# Substitutions in a minibinder against a SAM-dependent methyltransferase

The target was a protein annotated as a SAM-dependent methyltransferase, possibly just one domain of it. The site consisted mostly of loops, with aromatic, aliphatic and acidic side chains.

Target sequence: MSTNGSNSTFVVRPIGRVHRAESGHYVQLDAAYRPGLKQLQHFSHVIVLWWATEQDAPEARAQLTCYPPYAPDKLTGVFATRAEYRPNPIGMTVCALTGLDEETGILRLRNIDAFDNTPVVDVKGYFPVCDRVNDATIPAWLDWGIDHLPDEGMGLYEEYEAETV

Starting binder, 63 residues in three helices: MKTKKQILNQYSYRFGRLSARHPGLSLKDFRKRMLDWLENDGDEEKAKPAFKKIFRDMVKEAR

Modelled complex:
Amino acid sequence: MSTNGSNSTFVVRPIGRVHRAESGHYVQLDAAYRPGLKQLQHFSHVIVLWWATEQDAPEARAQLTCYPPYAPDKLTGVFATRAEYRPNPIGMTVCALTGLDEETGILRLRNIDAFDNTPVVDVKGYFPVCDRVNDATIPAWLDWGIDHLPDEGMGLYEEYEAETV
Amino acid sequence: MKTKKQILNQYSYRFGRLSARHPGLSLKDFRKRMLDWLENDGDEEKAKPAFKKIFRDMVKEAR
């Protein structure tokens, strides 16, 4: 007889969406969550947590190991990567906040590594005291000669110029 | 100054992110093209345009 073994789940709700428009990149929060933006304009950077919709399928969420694209001979657990395929396909991007309109819920961002129309699940102000670690170490295959986030971000230049040359 | 391996691995990361909407693109093929470019013409300043061209070519070829 089936019982209540592992029946507990919890719900994560989208609070807004990513937009990649000609006018620039932004997140727009749904009206219900816009009061949460109070005082955020005082931060130069925010952390955006987003839901990687392209990896929200049973097989992608069951994936616990991979061969990362930057180290294709290294069998690696997904938690030692930033891949979106993982049990909960949460993406995380530190973004420069270049504008904020609390009335419309628009956060203008220098770059964000999520596709257009990606659900946003949370936003946090970047706190150096919490989020910056001096002298962090990483595996050698992650030494790409970069020690900070490029202005354009790390993933999405222009996914879509497939028609042109 | 970055090494060719550092540049290759950085752009392999970018390829992995960008190719999520382009199933069937070969990482091995990308890395070969990018490494060939690095060994013949390679210049870190020109790596971004080279990456974009390689990616666009691969997408067109997969259609």

All structures and outcomes here came from a prediction model and its score, with nothing measured in the lab. Each candidate was built on the best design so far, called the template, and compared with it.

## R21E + K48R

R21E + K48R was inferior by the score. Binder Arg21, in helix 1, had formed salt bridges with target Glu54 and Glu159, while binder Lys48, in helix 3, lay against target Tyr157. The candidate could not be placed reliably. Putting a negative charge beside two carboxylates was a plausible cause, although K48R may have contributed.

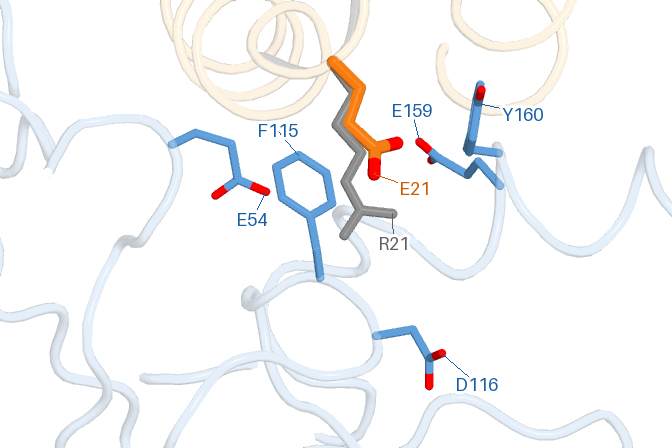
R21E near target Glu54, Phe115 and Glu159, with the old side chain gray, the new one orange and target residues blue. Throughout, dashed lines are the polar contacts of just the one model drawn; a bond that most other predictions lack is treated as absent in the text.

## L27P + K52R

The score also rated L27P + K52R inferior, and the binding mode became uncertain. Binder Leu27, in helix 2, had rested on target Pro69, whereas binder Lys52, in helix 3, only grazed target Tyr157. Proline lacks a backbone NH and may have disturbed the helix, but neither substitution was tested alone.

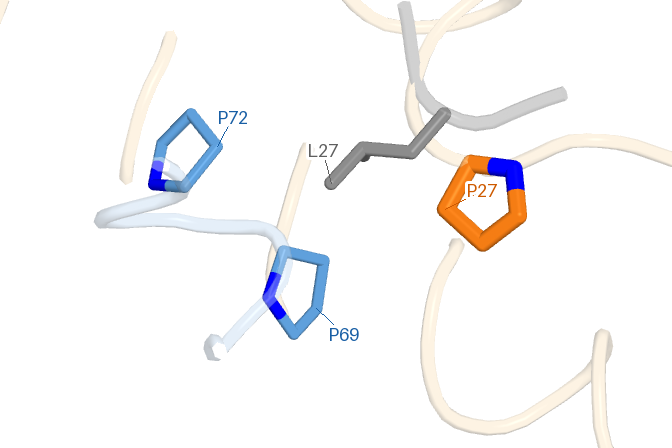
L27P beside target Pro69 and Pro72.

## R17Y + R21Q

With R17Y + R21Q, the candidate was inferior and had no dependable pose. In helix 1, binder Arg17 had paired with target Glu84 and Asp113, and binder Arg21 with target Glu54 and Glu159. Neutral side chains cannot form those salt bridges, so this acidic patch probably needed positive charge.

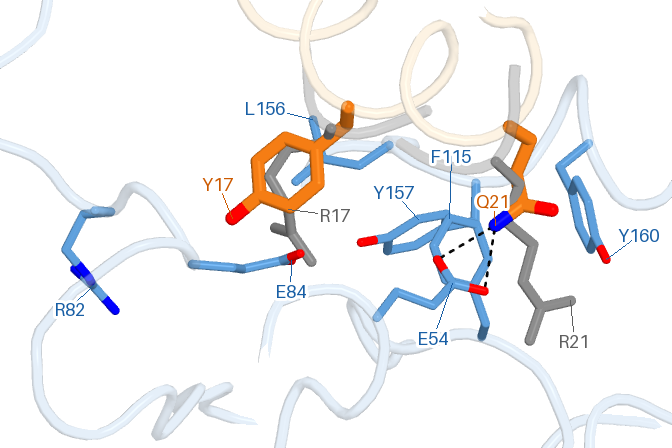
R17Y + R21Q among target Glu54, Glu84 and Phe115.

## R21K + H22Y

R21K + H22Y was superior by the score and became the template. Binder Lys21 kept its charge and its contact with target Phe115, but no longer showed arginine's salt bridges. Binder position 22, in the loop after helix 1, made no consistent target contact as either histidine or tyrosine. The contacts did not explain the gain.

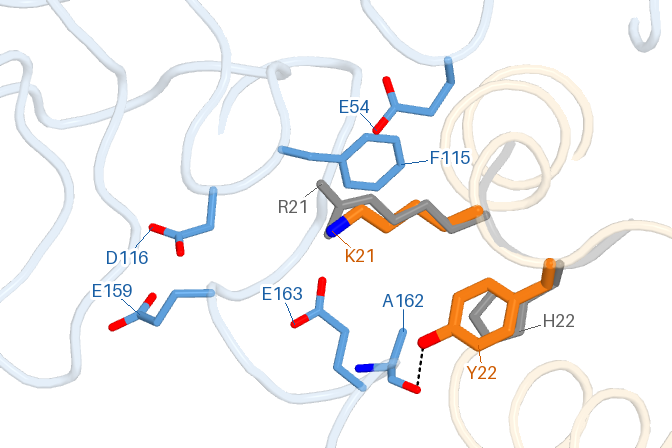
R21K + H22Y near target Glu54, Phe115, Glu159 and Ala162.

## R14F

R14F proved superior and was carried forward. Binder Arg14, in helix 1, had hydrogen-bonded to the backbone of target Gly153 and leaned on target Met154 and Tyr157. The phenylalanine settled against target Met154 and Leu156, and the pose shifted, bringing binder Tyr11 onto the same pair while a few other contacts lapsed. This greasy patch apparently suited a nonpolar ring better than a charged group.

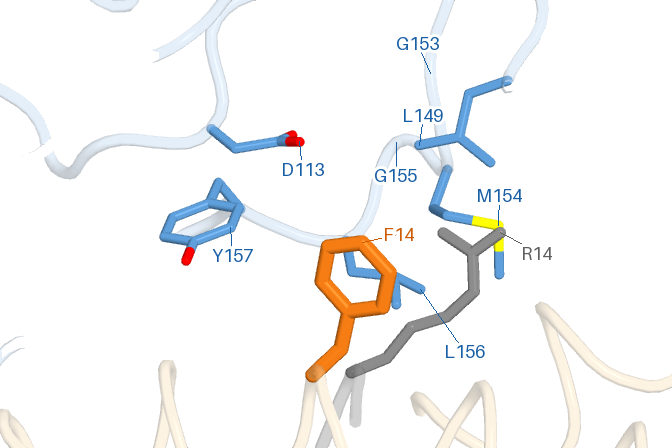
R14F with target Gly153, Met154, Leu156 and Tyr157.

## R31I + K48D

By the score, R31I + K48D was far inferior, and the model found no convincing placement. Binder Arg31, in helix 2, had hydrogen-bonded to the backbone of target Pro69, and binder Lys48 to that of target Met154. Neither isoleucine nor aspartate can normally donate a side-chain hydrogen bond to a carbonyl, so either loss could have mattered.

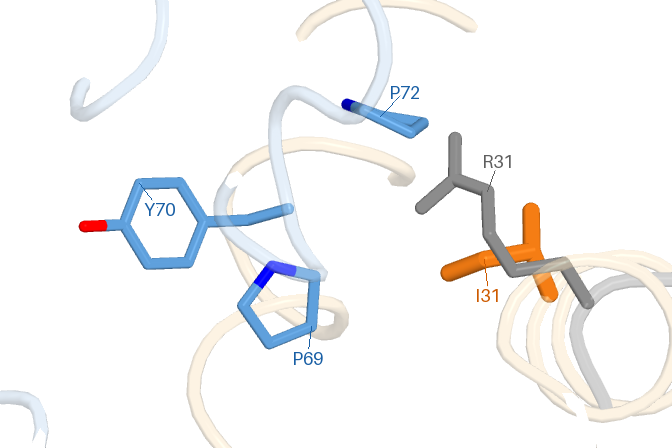
R31I, laid onto the earlier design's pose, near target Pro69, Tyr70 and Pro72.

## K21W

On its own, K21W was far inferior. In the current template, binder Lys21 touched target Phe115 and formed a salt bridge with target Glu159. Tryptophan kept only the first contact, and binder Tyr11 lost target Leu156. A large ring seemed a poor exchange for a positive charge in these acidic surroundings.

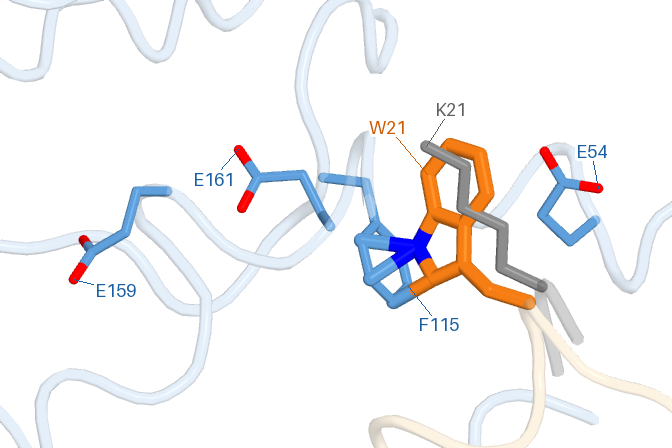
K21W beside target Glu54, Phe115 and Glu159.

## F55I

F55I came out far inferior by the score. Binder position 55, in helix 3, met target Tyr160 both before and after, while binder Lys2 lost target Ile146. The contacts alone hardly accounted for so large a drop. A branched aliphatic side chain may have fitted the tyrosine, or the binder's own core, less well than a flat ring.

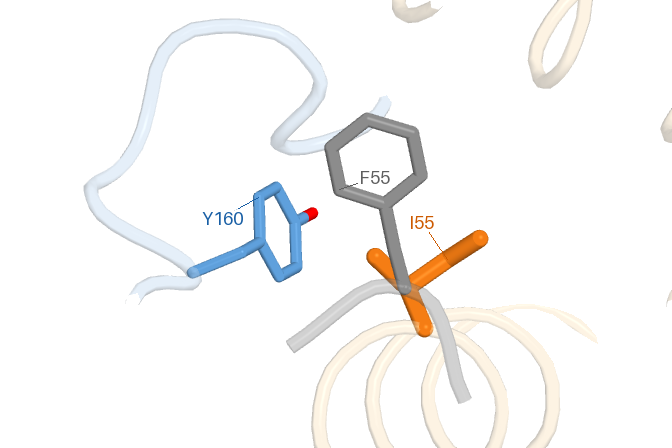
F55I against target Tyr160.

## A20L + K21R

The A20L + K21R candidate was inferior. In helix 1, binder Ala20 had scarcely reached the target, whereas leucine pressed against target Gln55 and Glu84. The restored binder Arg21 paired with target Glu54 instead of Glu159. Covering polar groups with leucine may have been costly, but that effect could not be separated from the changed salt bridge.

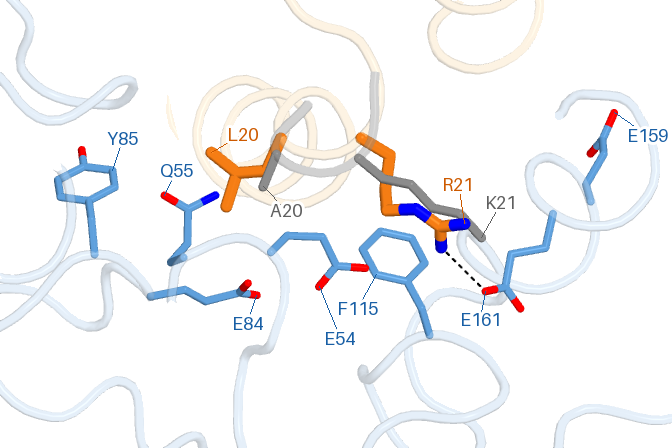
A20L + K21R with target Glu54, Gln55, Glu84, Phe115 and Glu159.

## Y13F + F55V

Y13F + F55V scored as far inferior. Without its hydroxyl, binder position 13 in helix 1 still met target Tyr70 and Trp144 but lost target Arg82. Binder Val55 stayed on target Tyr160, while binder Lys48 lost its backbone hydrogen bond. Given the F55I result, removing the ring at position 55 might have been enough, leaving the hydroxyl's value unresolved.

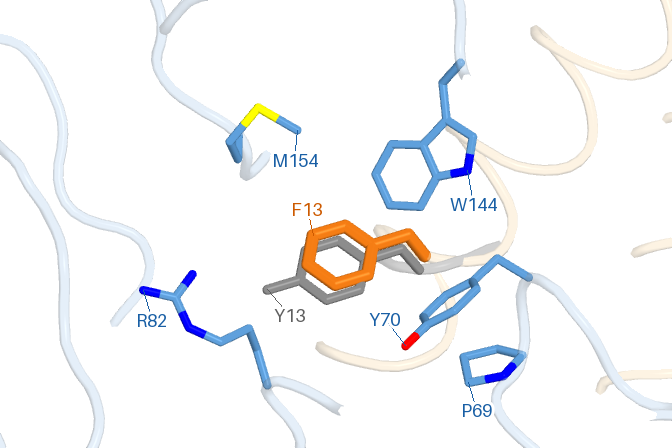
Y13F near target Tyr70, Arg82 and Trp144.

## K52N + R63Y

The score judged K52N + R63Y inferior. Binder Lys52 had by now acquired a salt bridge with target Glu158, a hydrogen bond to the backbone of target Gly155, and packing against target Leu156 and Tyr160. The shorter, neutral asparagine only brushed that loop. Binder position 63, at the C-terminus, had little target contact either way, making K52N the likelier cause.

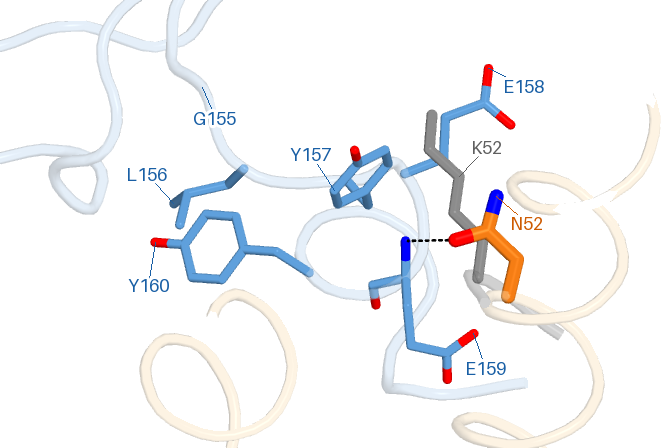
K52N alongside target Gly155, Leu156, Glu158 and Tyr160.

## Q6F + V59W

Q6F + V59W turned out inferior. Binder Gln6, in helix 1, had touched target Trp144 and hydrogen-bonded to the backbone of target Asp143. Phenylalanine reached target Trp144, Ile146, Pro150 and Met154, but the pose moved and binder Gln10 and Tyr11 each lost a contact. In helix 3, binder Val59 had skimmed target Tyr160, and tryptophan found no stable partner. The extra packing may have come at the neighbors' expense.

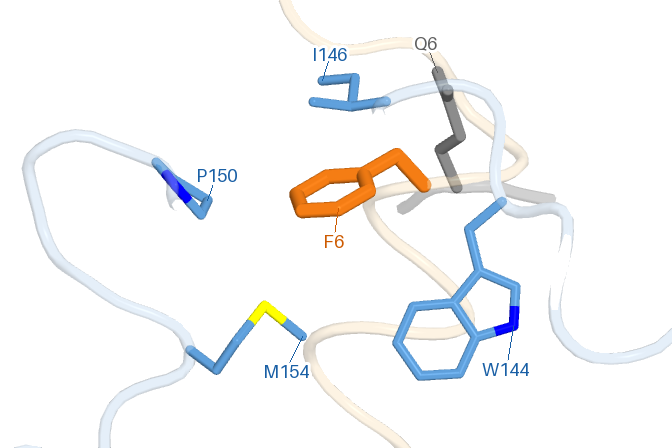
Q6F, with the old binder laid onto the new pose, near target Trp144, Ile146, Pro150 and Met154.

## L27V

L27V was superior by the score, so it joined the template. Valine kept the helix 2 contact with target Pro69, and binder Ser12 gained one with target Tyr70. The smaller hydrophobic side chain may have let the binder sit more snugly against this loop.

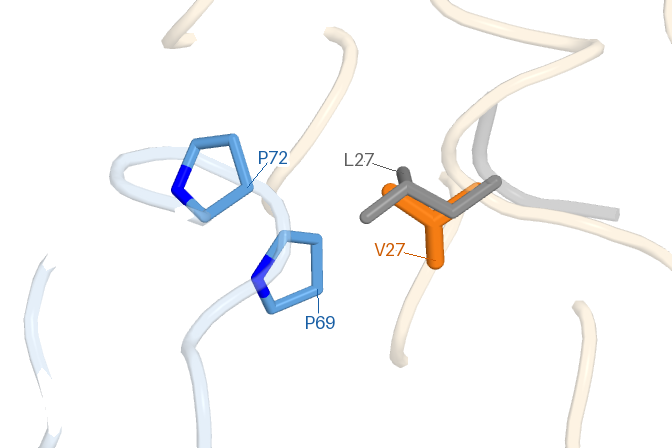
L27V next to target Pro69 and Pro72.

## K48S

The single substitution K48S was far inferior and left the pose unresolved. Binder Lys48 had lain along target Leu156 and hydrogen-bonded to the backbone of target Met154. Serine was probably too short to do either. The result also suggested that losing this lysine could have explained the earlier R31I + K48D outcome.

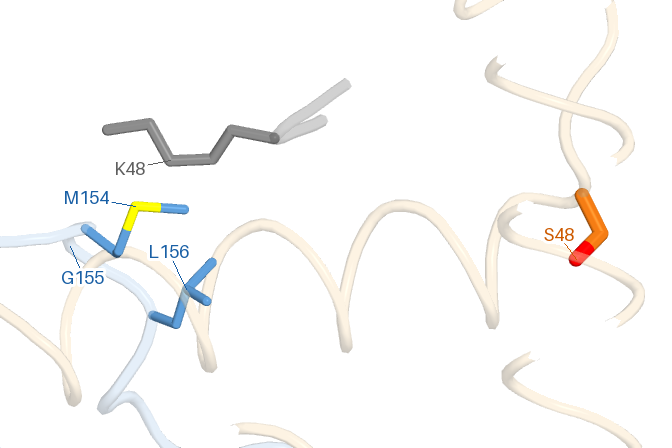
K48S, laid onto the earlier design's pose, near target Met154, Gly155 and Leu156.

## F51Y

F51Y was far inferior by the score. Either ring at binder position 51, in helix 3, contacted target Leu156. With tyrosine, however, binder Arg17 lost its hydrogen bond to target Tyr157 and binder Lys21 its salt bridge with target Glu159, though some contacts formed elsewhere. The added hydroxyl may have crowded a nonpolar spot and disturbed the target's loop.

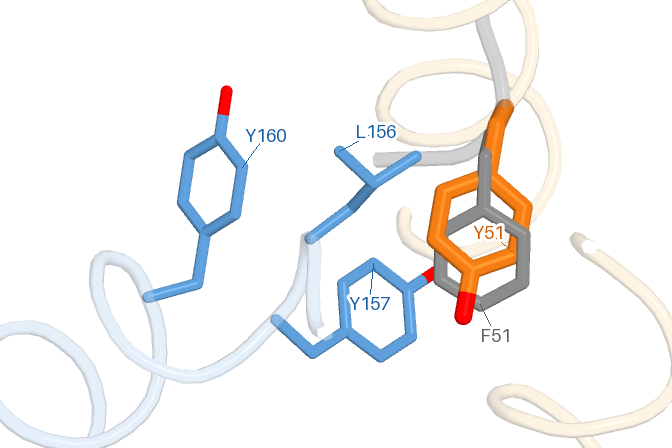
F51Y with target Leu156, Tyr157 and Tyr160.

## Q6Y + K21Y

For Q6Y + K21Y, the score was far inferior, with no trustworthy binding mode. Binder Gln6 had rested on target Trp144, and binder Lys21 had paired with target Glu159. Losing that charge was a likely contributor, as with K21W, although the ring at position 6 may have added to the cost.

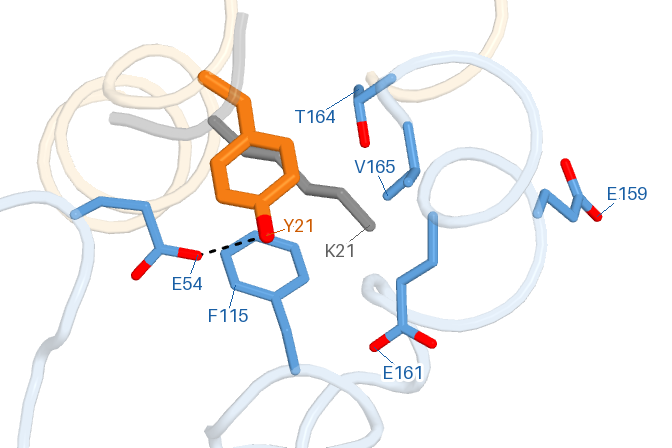
K21Y near target Glu54, Phe115 and Glu159.

## Q10L + K60R

Q10L + K60R was superior by the score and was kept. In helix 1, binder Leu10 met target Trp144 and Met154 just as glutamine had, but with a nonpolar surface better matched to them. Binder Arg60, in helix 3, reached target Ala162, where lysine had made no lasting contact. Binder Gln6 also gained a hydrogen bond to target Asp143. Either substitution could have supplied the benefit.

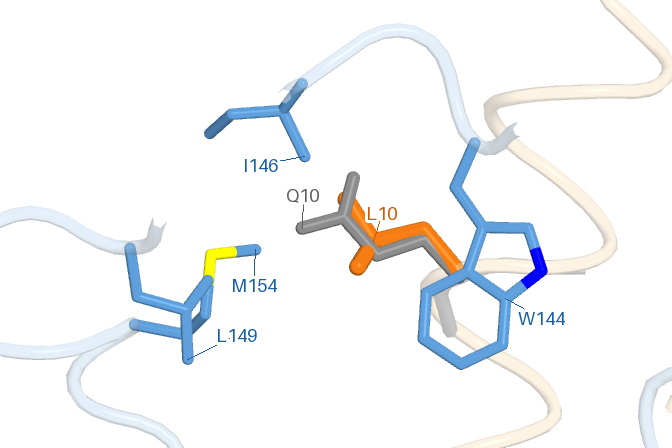
Q10L among target Trp144, Ile146, Leu149 and Met154.

## The resulting design

The best design combined Q10L + R14F + R21K + H22Y + L27V + K60R. It was far superior to the start by the score, and its interface was predicted with confidence.

Final sequence: MKTKKQILNLYSYFFGRLSAKYPGLSVKDFRKRMLDWLENDGDEEKAKPAFKKIFRDMVREAR

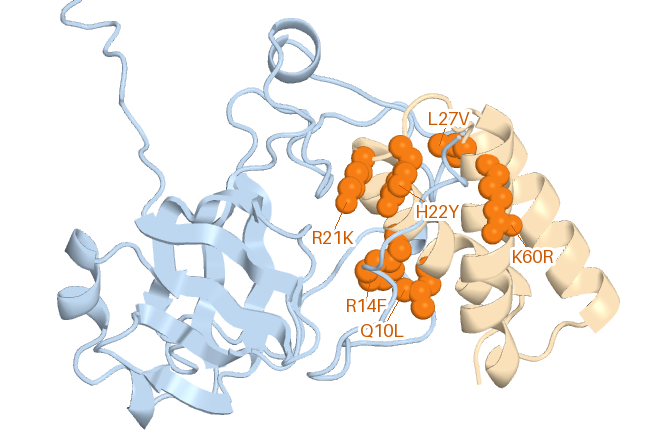
The final complex, with the target pale blue, the binder pale orange and side chains that differ from the start as orange spheres.

## What this target wants from a binder

The predictions favored a hydrophobic face on helix 1. Binder Leu10, Tyr11, Phe14 and Leu18 together covered target Trp144, Leu149, Met154, Leu156 and Tyr157, with the clearest evidence for phenylalanine at position 14. Nearby, binder Tyr13 met target Tyr70 and Trp144, and a compact valine at binder position 27 suited target Pro69.

Around that face, the model favored long, positively charged side chains. Binder Arg17 paired with target Glu84, Lys21 with target Glu159, and Lys52 and Arg56 with target Glu158. Binder Arg31 and Lys48 hydrogen-bonded to the target's backbone. Single substitutions supported the two lysines at 21 and 48, while evidence for the others was less direct.

In helix 3, the predictions preferred phenylalanine at binder positions 51 and 55, against target Leu156 and Tyr160 respectively. Binder Tyr22 also reached target Tyr160 in the final model.

The changes to avoid, by these predictions, were uncharged or acidic residues at binder position 21, a short side chain at 48, a hydroxyl on the ring at 51, and a branched aliphatic residue at 55. Aromatics at 6, leucine at 20 and proline at 27 also appeared in inferior candidates, but only alongside other substitutions.